# A minibinder against gamma-glutamylcyclotransferase

Target, gamma-glutamylcyclotransferase from hagfish (Myxinidae): MAAENTFLYFAFGSNLLRERLQMTCPSAYKVAIGRIKDYCLGFSSFSGTRNQWNGGTATILSSAGVEVWGVVWCISNNEEECLNIQEGVHKGQYSMVEVAVELDKSEPTILHCKSFKMNHFEPSYPSPQYAKVLLLGAERNALPPHYLHTLQSIKTNGSKAPVPIWDKLQSILRQSNPTTAP

Starting binder, 94 residues: SADDLARKIIKVLKKRNVKPEDLADSFFDLFMKFVIDDDDDDDDDDDLFILYMFAMALNIVLDYFKIPKKDREKIKKKLYKKADETGLFELFPQ

Predicted complex (target, then binder):
Amino acid sequence: MAAENTFLYFAFGSNLLRERLQMTCPSAYKVAIGRIKDYCLGFSSFSGTRNQWNGGTATILSSAGVEVWGVVWCISNNEEECLNIQEGVHKGQYSMVEVAVELDKSEPTILHCKSFKMNHFEPSYPSPQYAKVLLLGAERNALPPHYLHTLQSIKTNGSKAPVPIWDKLQSILRQSNPTTAP
Amino acid sequence: SADDLARKIIKVLKKRNVKPEDLADSFFDLFMKFVIDDDDDDDDDDDLFILYMFAMALNIVLDYFKIPKKDREKIKKKLYKKADETGLFELFPQ
Repeated sequence: MAAENTFLYFAFGSNLLRERLQMTCPSAYKVAIGRIKDYCLGFSSFSGTRNQWNGGTATILSSAGVEVWGVVWCISNNEEECLNIQEGVHKGQYSMVEVAVELDKSEPTILHCKSFKMNHFEPSYPSPQYAKVLLLGAERNALPPHYLHTLQSIKTNGSKAPVPIWDKLQSILRQSNPTTAP
Repeated sequence: SADDLARKIIKVLKKRNVKPEDLADSFFDLFMKFVIDDDDDDDDDDDLFILYMFAMALNIVLDYFKIPKKDREKIKKKLYKKADETGLFELFPQ
């Protein structure tokens, strides 16, 4: 599945949106959508520190009988460090984990992908802008309708503070004028 | 480009005969000089582009000097600490 000198990455947060992920990993391309079992989606802060999203960011938490849907991306190895830095691995915010992703295909296939898990869960609502990016990415990749329904109910912190990365993404999205079929 | 940046940094590191134990500090200073202190009016560069350039150029430099894998981890740890202290990357994790 992955080409030589590449790795597989399972995204479940803002990196569900291709344009967002490609800002640091331009080589990224979609392999499939899939799920990881016995995890649930959560939103966490990092020791109360601010970030450009102005809110909690996605993580996965062990949760028997629950699942998280996302996208499997293929990325060039030389961009792995960009991804690690973006995830704050150097600061101890997230750590790389290997997850078994069950692909959404007629014959079930499991891919072992890199993903990222927050080291210390500190519950924190995401900003409205973060939730919008997450939902847009999920919709554009056609994650299952029942999962989209749960994402639509995410409570946010209601922050109205500017989110520069959201403004940048809106500009990028307007230029490409991508179409979604809601 | 990351290749062009890496070549400029390598040229200076060779001229100064920089040792592996000093590579992190020297790379960081040169990166800041060539990318941040540059008077280029293309200041639409955001934290993500700077992050990309930093990571890509670093890999090329480490490959050029044939730095062993475990020594690369030491260099990266020091570099990322310096980046945090200066706010070089304002991160927005997943």

The binder's third and fourth helices lie against a largely helical target surface that includes Met23, Glu81, Cys82 and Ile85. Its C-terminal loop reaches toward target Arg20, Trp53 and Tyr9.

All structures and binding effects here are computed, and none is measured. Each step makes replacements in the binder and is compared with the parent, the best design up to that point.

## 1. Position 55

Ala55Gly removes a methyl group in helix 3 that rests on target Glu81 and Cys82. Predicted binding is reduced, and the variant has no reliable placement. Lost packing or a more flexible helix may be responsible in this parent.

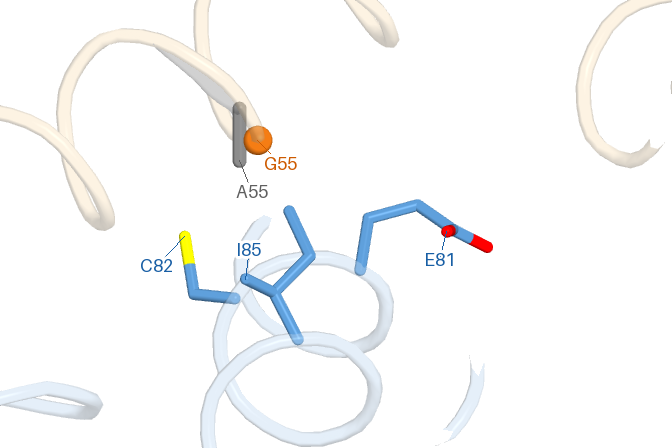
Ala55Gly near target Glu81, Cys82 and Ile85, with the old side chain gray, the new one orange and target residues blue. Here and below, any dashes link polar atoms that lie close in one sampled model; the text follows the consensus of the predictions, so the two can differ.

## 2. Position 89

Phe89Ile replaces a loop aromatic that lies against target Ile85. The change is computed to be unfavorable, and the binding geometry becomes uncertain. Isoleucine branches next to the backbone, which may suit this loop poorly.

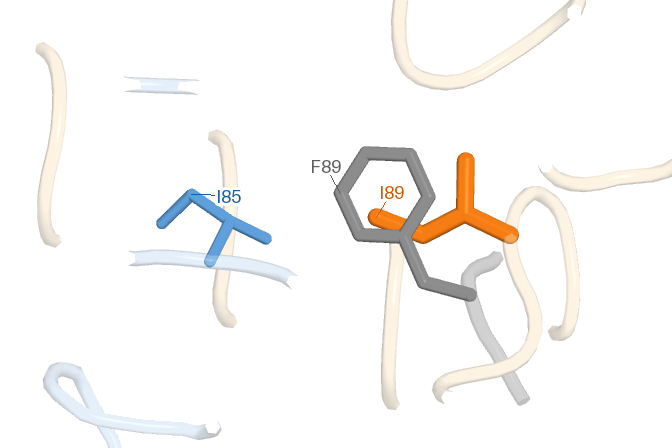
Phe89Ile beside target Ile85.

## 3. Positions 51, 90 and 94

In Leu51Trp/Glu90Leu/Gln94Ile, the old leucine touches target Ile85 and Gln86, and the glutamate hydrogen-bonds to target Gln52. The terminal glutamine bonds to target Tyr9 by its side chain and to Ser14, Glu87 and Tyr130 by its backbone.

The result is a large predicted loss, with no dependable model of the complex. Added bulk and lost polar groups are both plausible causes.

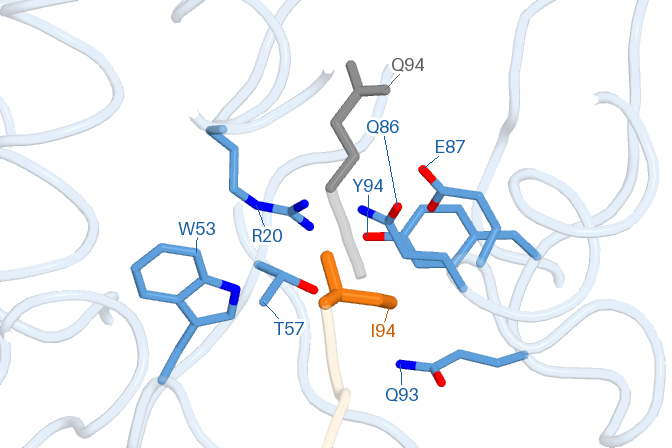
Gln94Ile, overlaid on the parent's pose, near target Trp53, Thr57, Glu87 and Tyr94.

## 4. Positions 51, 56 and 92

Leu51Asn/Met56Val/Phe92His changes the leucine on target Ile85 and Gln86, a methionine on target Asn78, and a phenylalanine on target Gln52 and Ile165.

Predicted binding is essentially unchanged. Binder Asn51 still meets Ile85, Val56 only grazes Asn78, and His92 keeps the backbone bond to target Arg20 while adding packing on Arg20 and Trp53. Gains and losses may cancel, and the parent stays.

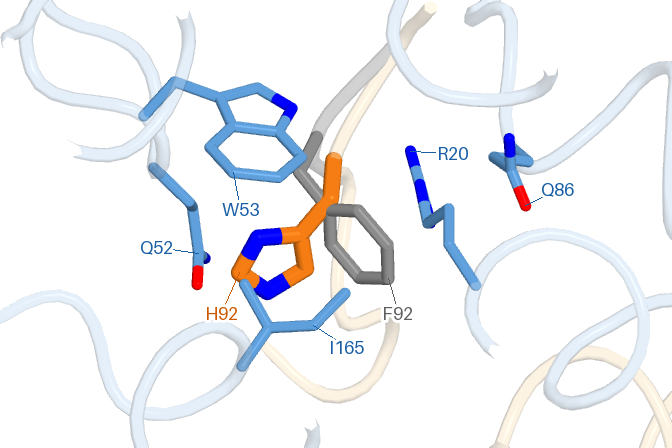
Phe92His among target Arg20, Gln52, Trp53 and Ile165.

## 5. Positions 76, 84 and 91

Lys76Glu/Asp84Glu/Leu91Tyr alters a lysine salt-bridged to target Glu81, an aspartate touching target His90 and Lys91, and a leucine that brushes target Gln52, Gly88 and their surroundings.

The modelled interaction gets much weaker, and no trustworthy pose emerges. Repulsion between binder Glu76 and target Glu81 is a likely contributor, though it is not tested alone.

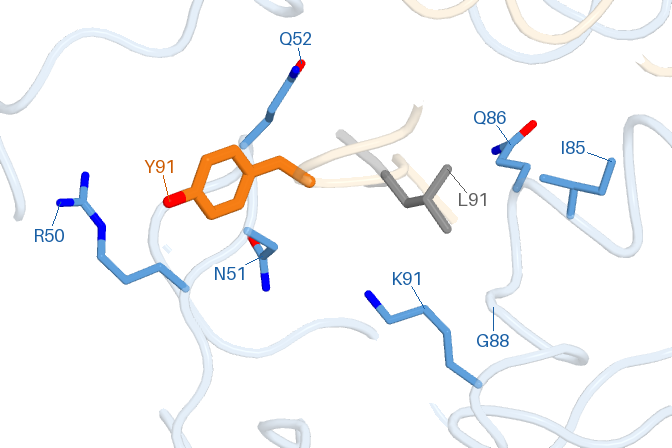
Leu91Tyr, overlaid on the parent's pose, near target Gln52, Gln86, Gly88 and Lys91.

## 6. Positions 48, 55 and 90

Leu48Trp/Ala55His/Glu90Ser replaces the leucine against target Met23, Thr24 and Ile165, the alanine against target Glu81 and Cys82, and the glutamate bonded to target Gln52.

Predicted affinity is far lower, and the binder's position is unresolved. The bulky rings on helix 3 may crowd the target surface.

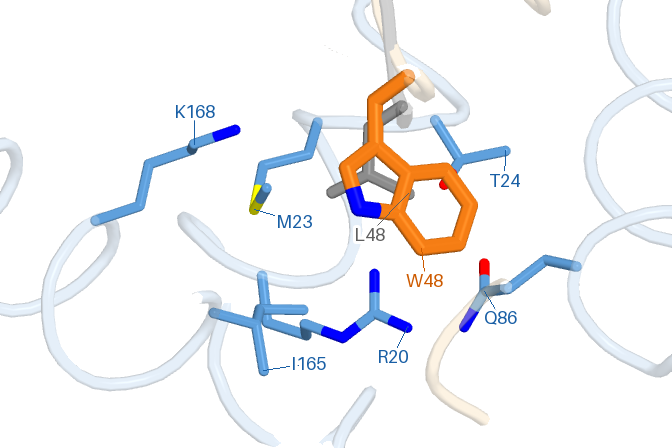
Leu48Trp near target Met23, Thr24, Ile165 and Lys168.

## 7. Positions 48, 59 and 90

Leu48Phe/Asn59Ala/Glu90Thr changes the same leucine and glutamate, along with an asparagine that hydrogen-bonds to the backbone of target Asn78.

Predicted binding is improved, and this variant becomes the parent. Phe48 packs on target Met23 and Ile165, while Ala59 makes no lasting contact. Thr90 stays against target Gln52 and bonds through its backbone to target Gln86. A phenyl ring plausibly suits the nonpolar patch, but the gain belongs to the set.

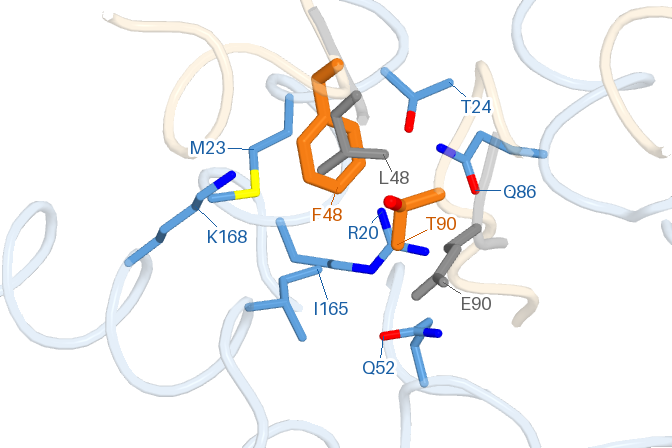
Leu48Phe and Glu90Thr with target Met23, Gln52, Gln86 and Ile165.

## 8. Position 86

Thr86Lys changes a helix 4 residue with no persistent target contact. It brings a predicted gain and is carried forward.

Lys86 also stays clear of the target. Elsewhere, binder Asp46 gains a salt bridge to target Lys168 relative to the parent, and some leucine packing is lost. The contacts offer no clear explanation, although lysine's greater preference for helices could help.

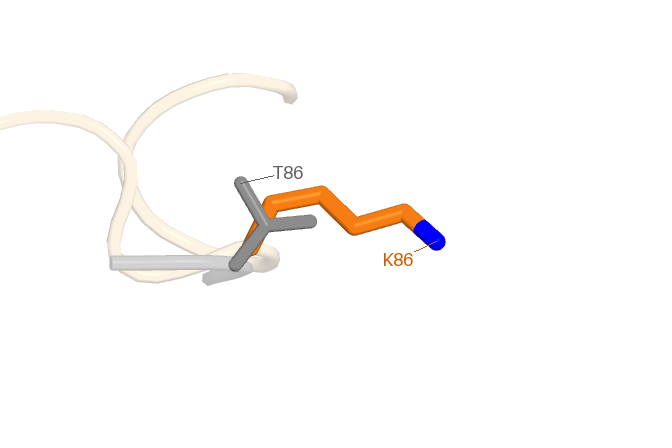
Thr86Lys, with no target residue close enough to be drawn.

## 9. Positions 52, 91 and 94

Tyr52Ala/Leu91Arg/Gln94Asn replaces a tyrosine lying across target Pro26, Glu79 and Cys82, a leucine now on target Ile85, and the glutamine bonded to target Tyr9 and Phe12.

The combination is computed to be strongly unfavorable and cannot be placed with confidence. Losing the ring, adding charge near target Lys91 and shortening the amide's reach could each contribute.

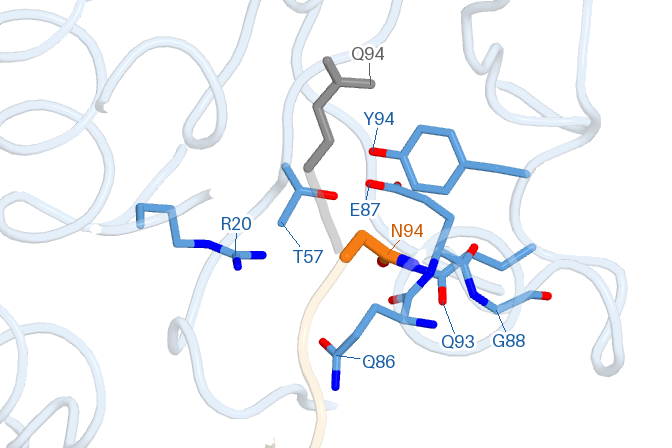
Gln94Asn, overlaid on the parent's pose, near target Thr57, Glu87 and Tyr94.

## 10. Positions 51, 89 and 91

Leu51Asn/Phe89Leu/Leu91Val changes residues that all touch target Ile85, with Leu51 also reaching target Gln86. The modelled interaction gets stronger, making this the new parent.

Binder Asn51 and Leu89 remain on Ile85, while Val91 moves onto target Gly88 and Lys91. Binder Ala55 and Met56 gain packing on target Cys82, suggesting that smaller side chains let helix 3 settle closer. Leu51Asn also appears in the neutral step 4, so its own contribution is unclear.

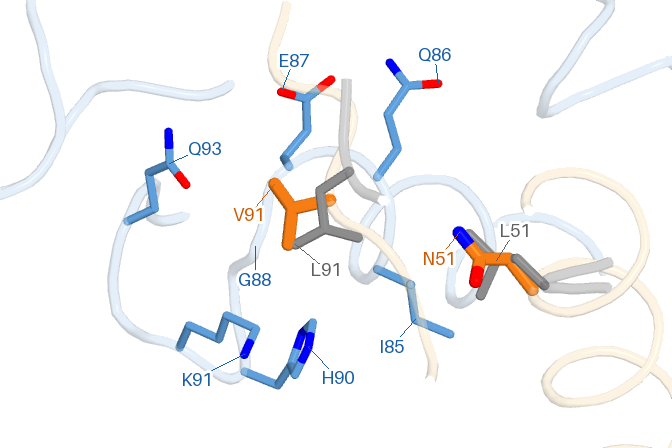
Leu91Val and Leu51Asn near target Ile85, Gln86, Gly88 and Lys91.

## 11. Position 76

Lys76Arg exchanges the positive group paired with target Glu81. Predicted affinity is about the same, so lysine is retained. Arginine keeps the salt bridge and adds packing on Glu81, which suggests that charge matters more here than shape.

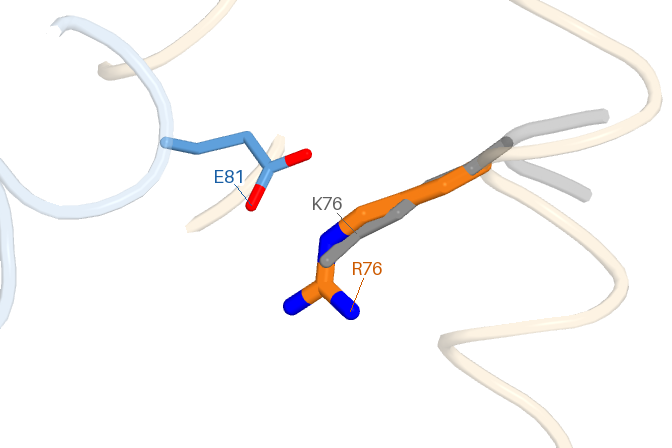
Lys76Arg beside target Glu81.

## 12. Positions 90, 93 and 94

Thr90Gln/Pro93Lys/Gln94Trp rewrites the tail. Thr90 touches target Gln52, Pro93 rests on target Asn51, Trp53 and Thr57, and Gln94 bonds to target Tyr9 and the Phe116 backbone, among others.

Predicted binding is sharply reduced, leaving no credible pose. Proline may hold the tail in shape, and tryptophan may be too large for the glutamine's site.

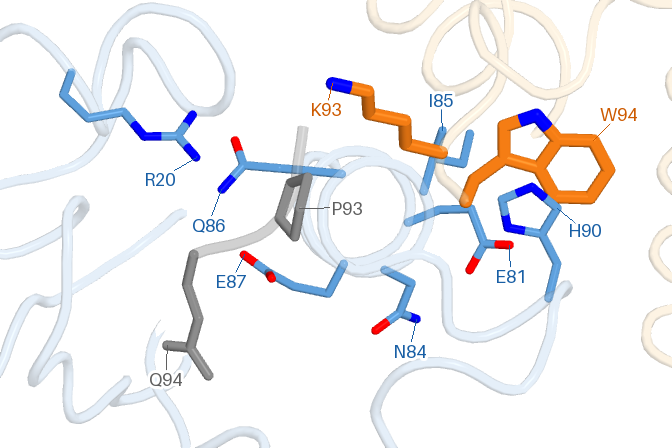
Gln94Trp and Pro93Lys, overlaid on the parent's pose, with target Arg20, Ile85, Gln86 and Glu87.

## 13. Positions 46, 56 and 89

Asp46Phe/Met56Leu/Leu89Phe replaces the aspartate paired with target Lys168, the methionine on target Asn78, Glu79 and Cys82, and the leucine on target Ile85.

A predicted loss follows. Phe46 packs on target Pro164, Ile165 and Lys168 but cannot form the salt bridge. Leu56 reaches only Asn78, and Phe89 adds target His90. The new aromatic contacts apparently fail to offset these losses and the looser packing of binder Val91 and Pro93.

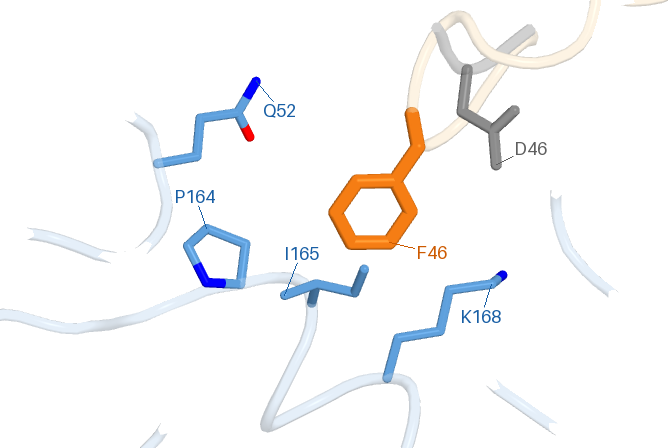
Asp46Phe near target Pro164, Ile165 and Lys168.

## 14. Position 55

Ala55Gly again removes the methyl group against target Glu81 and Cys82, now in a parent carrying the replacements of steps 7, 8 and 10. Predicted affinity is much higher, and the variant becomes the parent.

Gly55 only skims target Asn78, Glu81, Cys82 and Ile85, so its contacts do not explain the gain. Perhaps the remodelled helix benefits from extra room. Since the same replacement is computed to be unfavorable in step 1, its effect depends on the surrounding sequence.

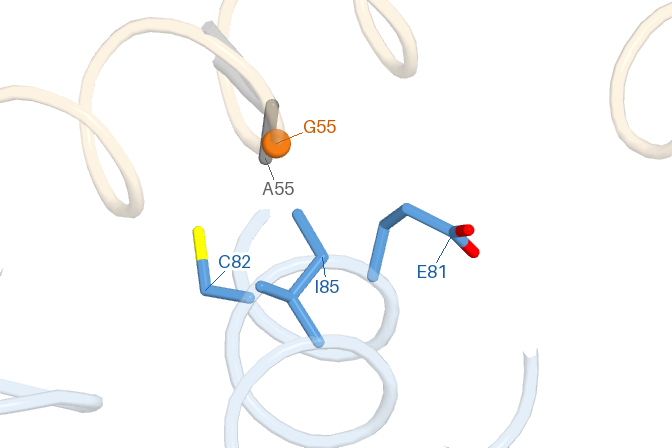
Ala55Gly near target Glu81, Cys82 and Ile85.

## 15. Positions 48, 54 and 89

In Phe48Tyr/Phe54Asn/Leu89Asn, Phe48 starts out against target Met23, Ile165 and Lys168, Leu89 against target Ile85, and Phe54 at the fringe of Ile85.

The predicted loss is large, and the pose is uncertain. Each replacement adds a polar group, which may be costly to bury against nonpolar surfaces.

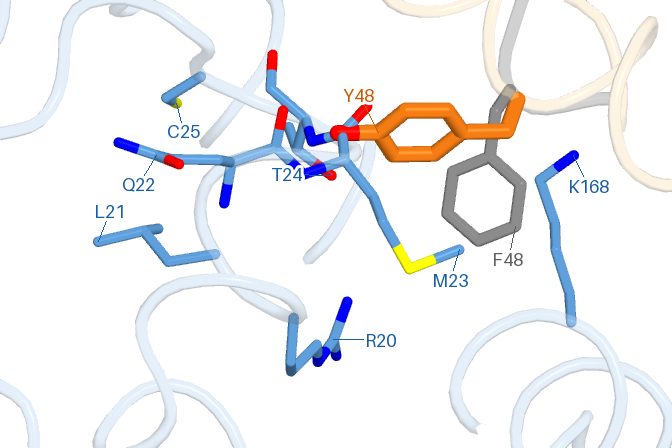
Phe48Tyr, overlaid on the parent's pose, near target Met23, Thr24 and Lys168.

## 16. Positions 52, 54 and 59

Tyr52Leu/Phe54Arg/Ala59Lys changes the tyrosine on target Pro26, Glu79 and Cys82, plus residues in marginal contact with target Ile85 and Asn78, respectively.

The modelled interaction becomes far weaker, with no well-defined complex. As in step 9, removing the tyrosine ring is a plausible cause, but the new charges could also disturb helix 3.

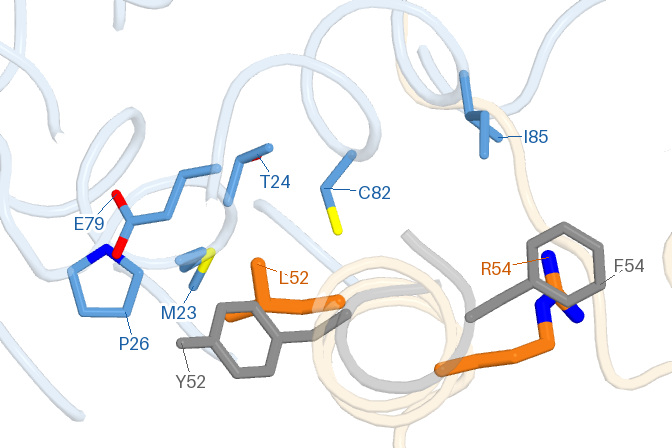
Tyr52Leu and Phe54Arg near target Pro26, Glu79, Cys82 and Ile85.

## 17. Positions 56, 84 and 94

Met56His/Asp84His/Gln94Val replaces the methionine on target Asn78 and Glu79, the aspartate now salt-bridged to target Lys91, and the extensively hydrogen-bonded terminal glutamine.

Predicted binding is greatly reduced. His56 bonds to the Asn78 backbone, and His84 makes a hydrogen bond to Lys91 in place of the salt bridge. Val94 keeps a backbone bond to target Ser14 and gains one to Trp53, but loses the bonds to target Tyr9, Glu87, Phe116 and Tyr130. That depleted network probably contributes to the loss.

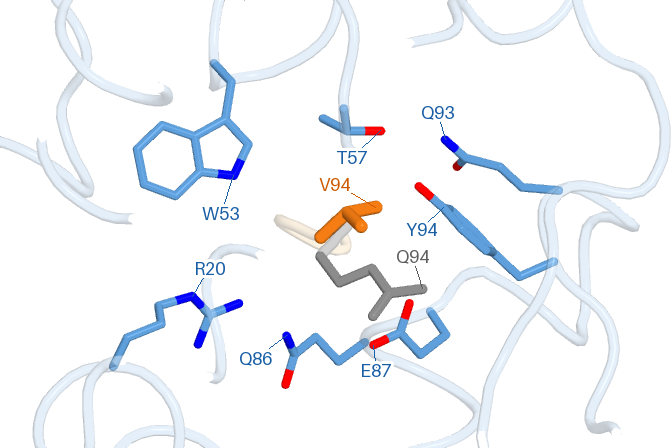
Gln94Val near target Trp53, Thr57, Glu87 and Tyr94.

## What the predictions favor

The best design comes from step 14 and carries Leu48Phe/Leu51Asn/Ala55Gly/Asn59Ala/Thr86Lys/Phe89Leu/Glu90Thr/Leu91Val. Its predicted binding is far better than the starting binder's, and its interface is modelled with confidence.

Final sequence: SADDLARKIIKVLKKRNVKPEDLADSFFDLFMKFVIDDDDDDDDDDDFFINYMFGMALAIVLDYFKIPKKDREKIKKKLYKKADEKGLLTVFPQ

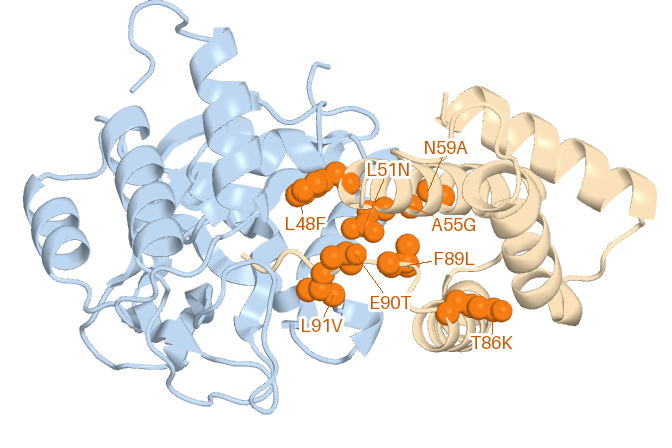
The final complex, with the target pale blue, the binder pale orange and side chains that differ from the start as orange spheres.

The predictions favor a tail ending in Pro93 and Gln94, with the proline against target Trp53 and Thr57 and the glutamine bonded into the site around target Tyr9 and Ser14. Every variant replacing Gln94 shows a large predicted loss, although each carries other replacements too.

On helix 3, they favor Phe48 against target Met23 and Ile165, Tyr52 across target Pro26 and Cys82, and Met56 along target Asn78. Around target Ile85, the preferred combination is compact: binder Asn51, Leu89 and Val91, with the unchanged Tyr80 alongside. Glycine at binder position 55 is favored only in the remodelled setting.

Charges are best kept complementary, with lysine or arginine at binder position 76 facing target Glu81, and binder Asp46 and Asp84 facing target Lys168 and Lys91. Judging mostly from combined replacements, the things to avoid are charge reversal at position 76, tryptophan at 48 or 51, bulk at 55, isoleucine or a polar residue at 89, and loss of Tyr52 or the terminal glutamine.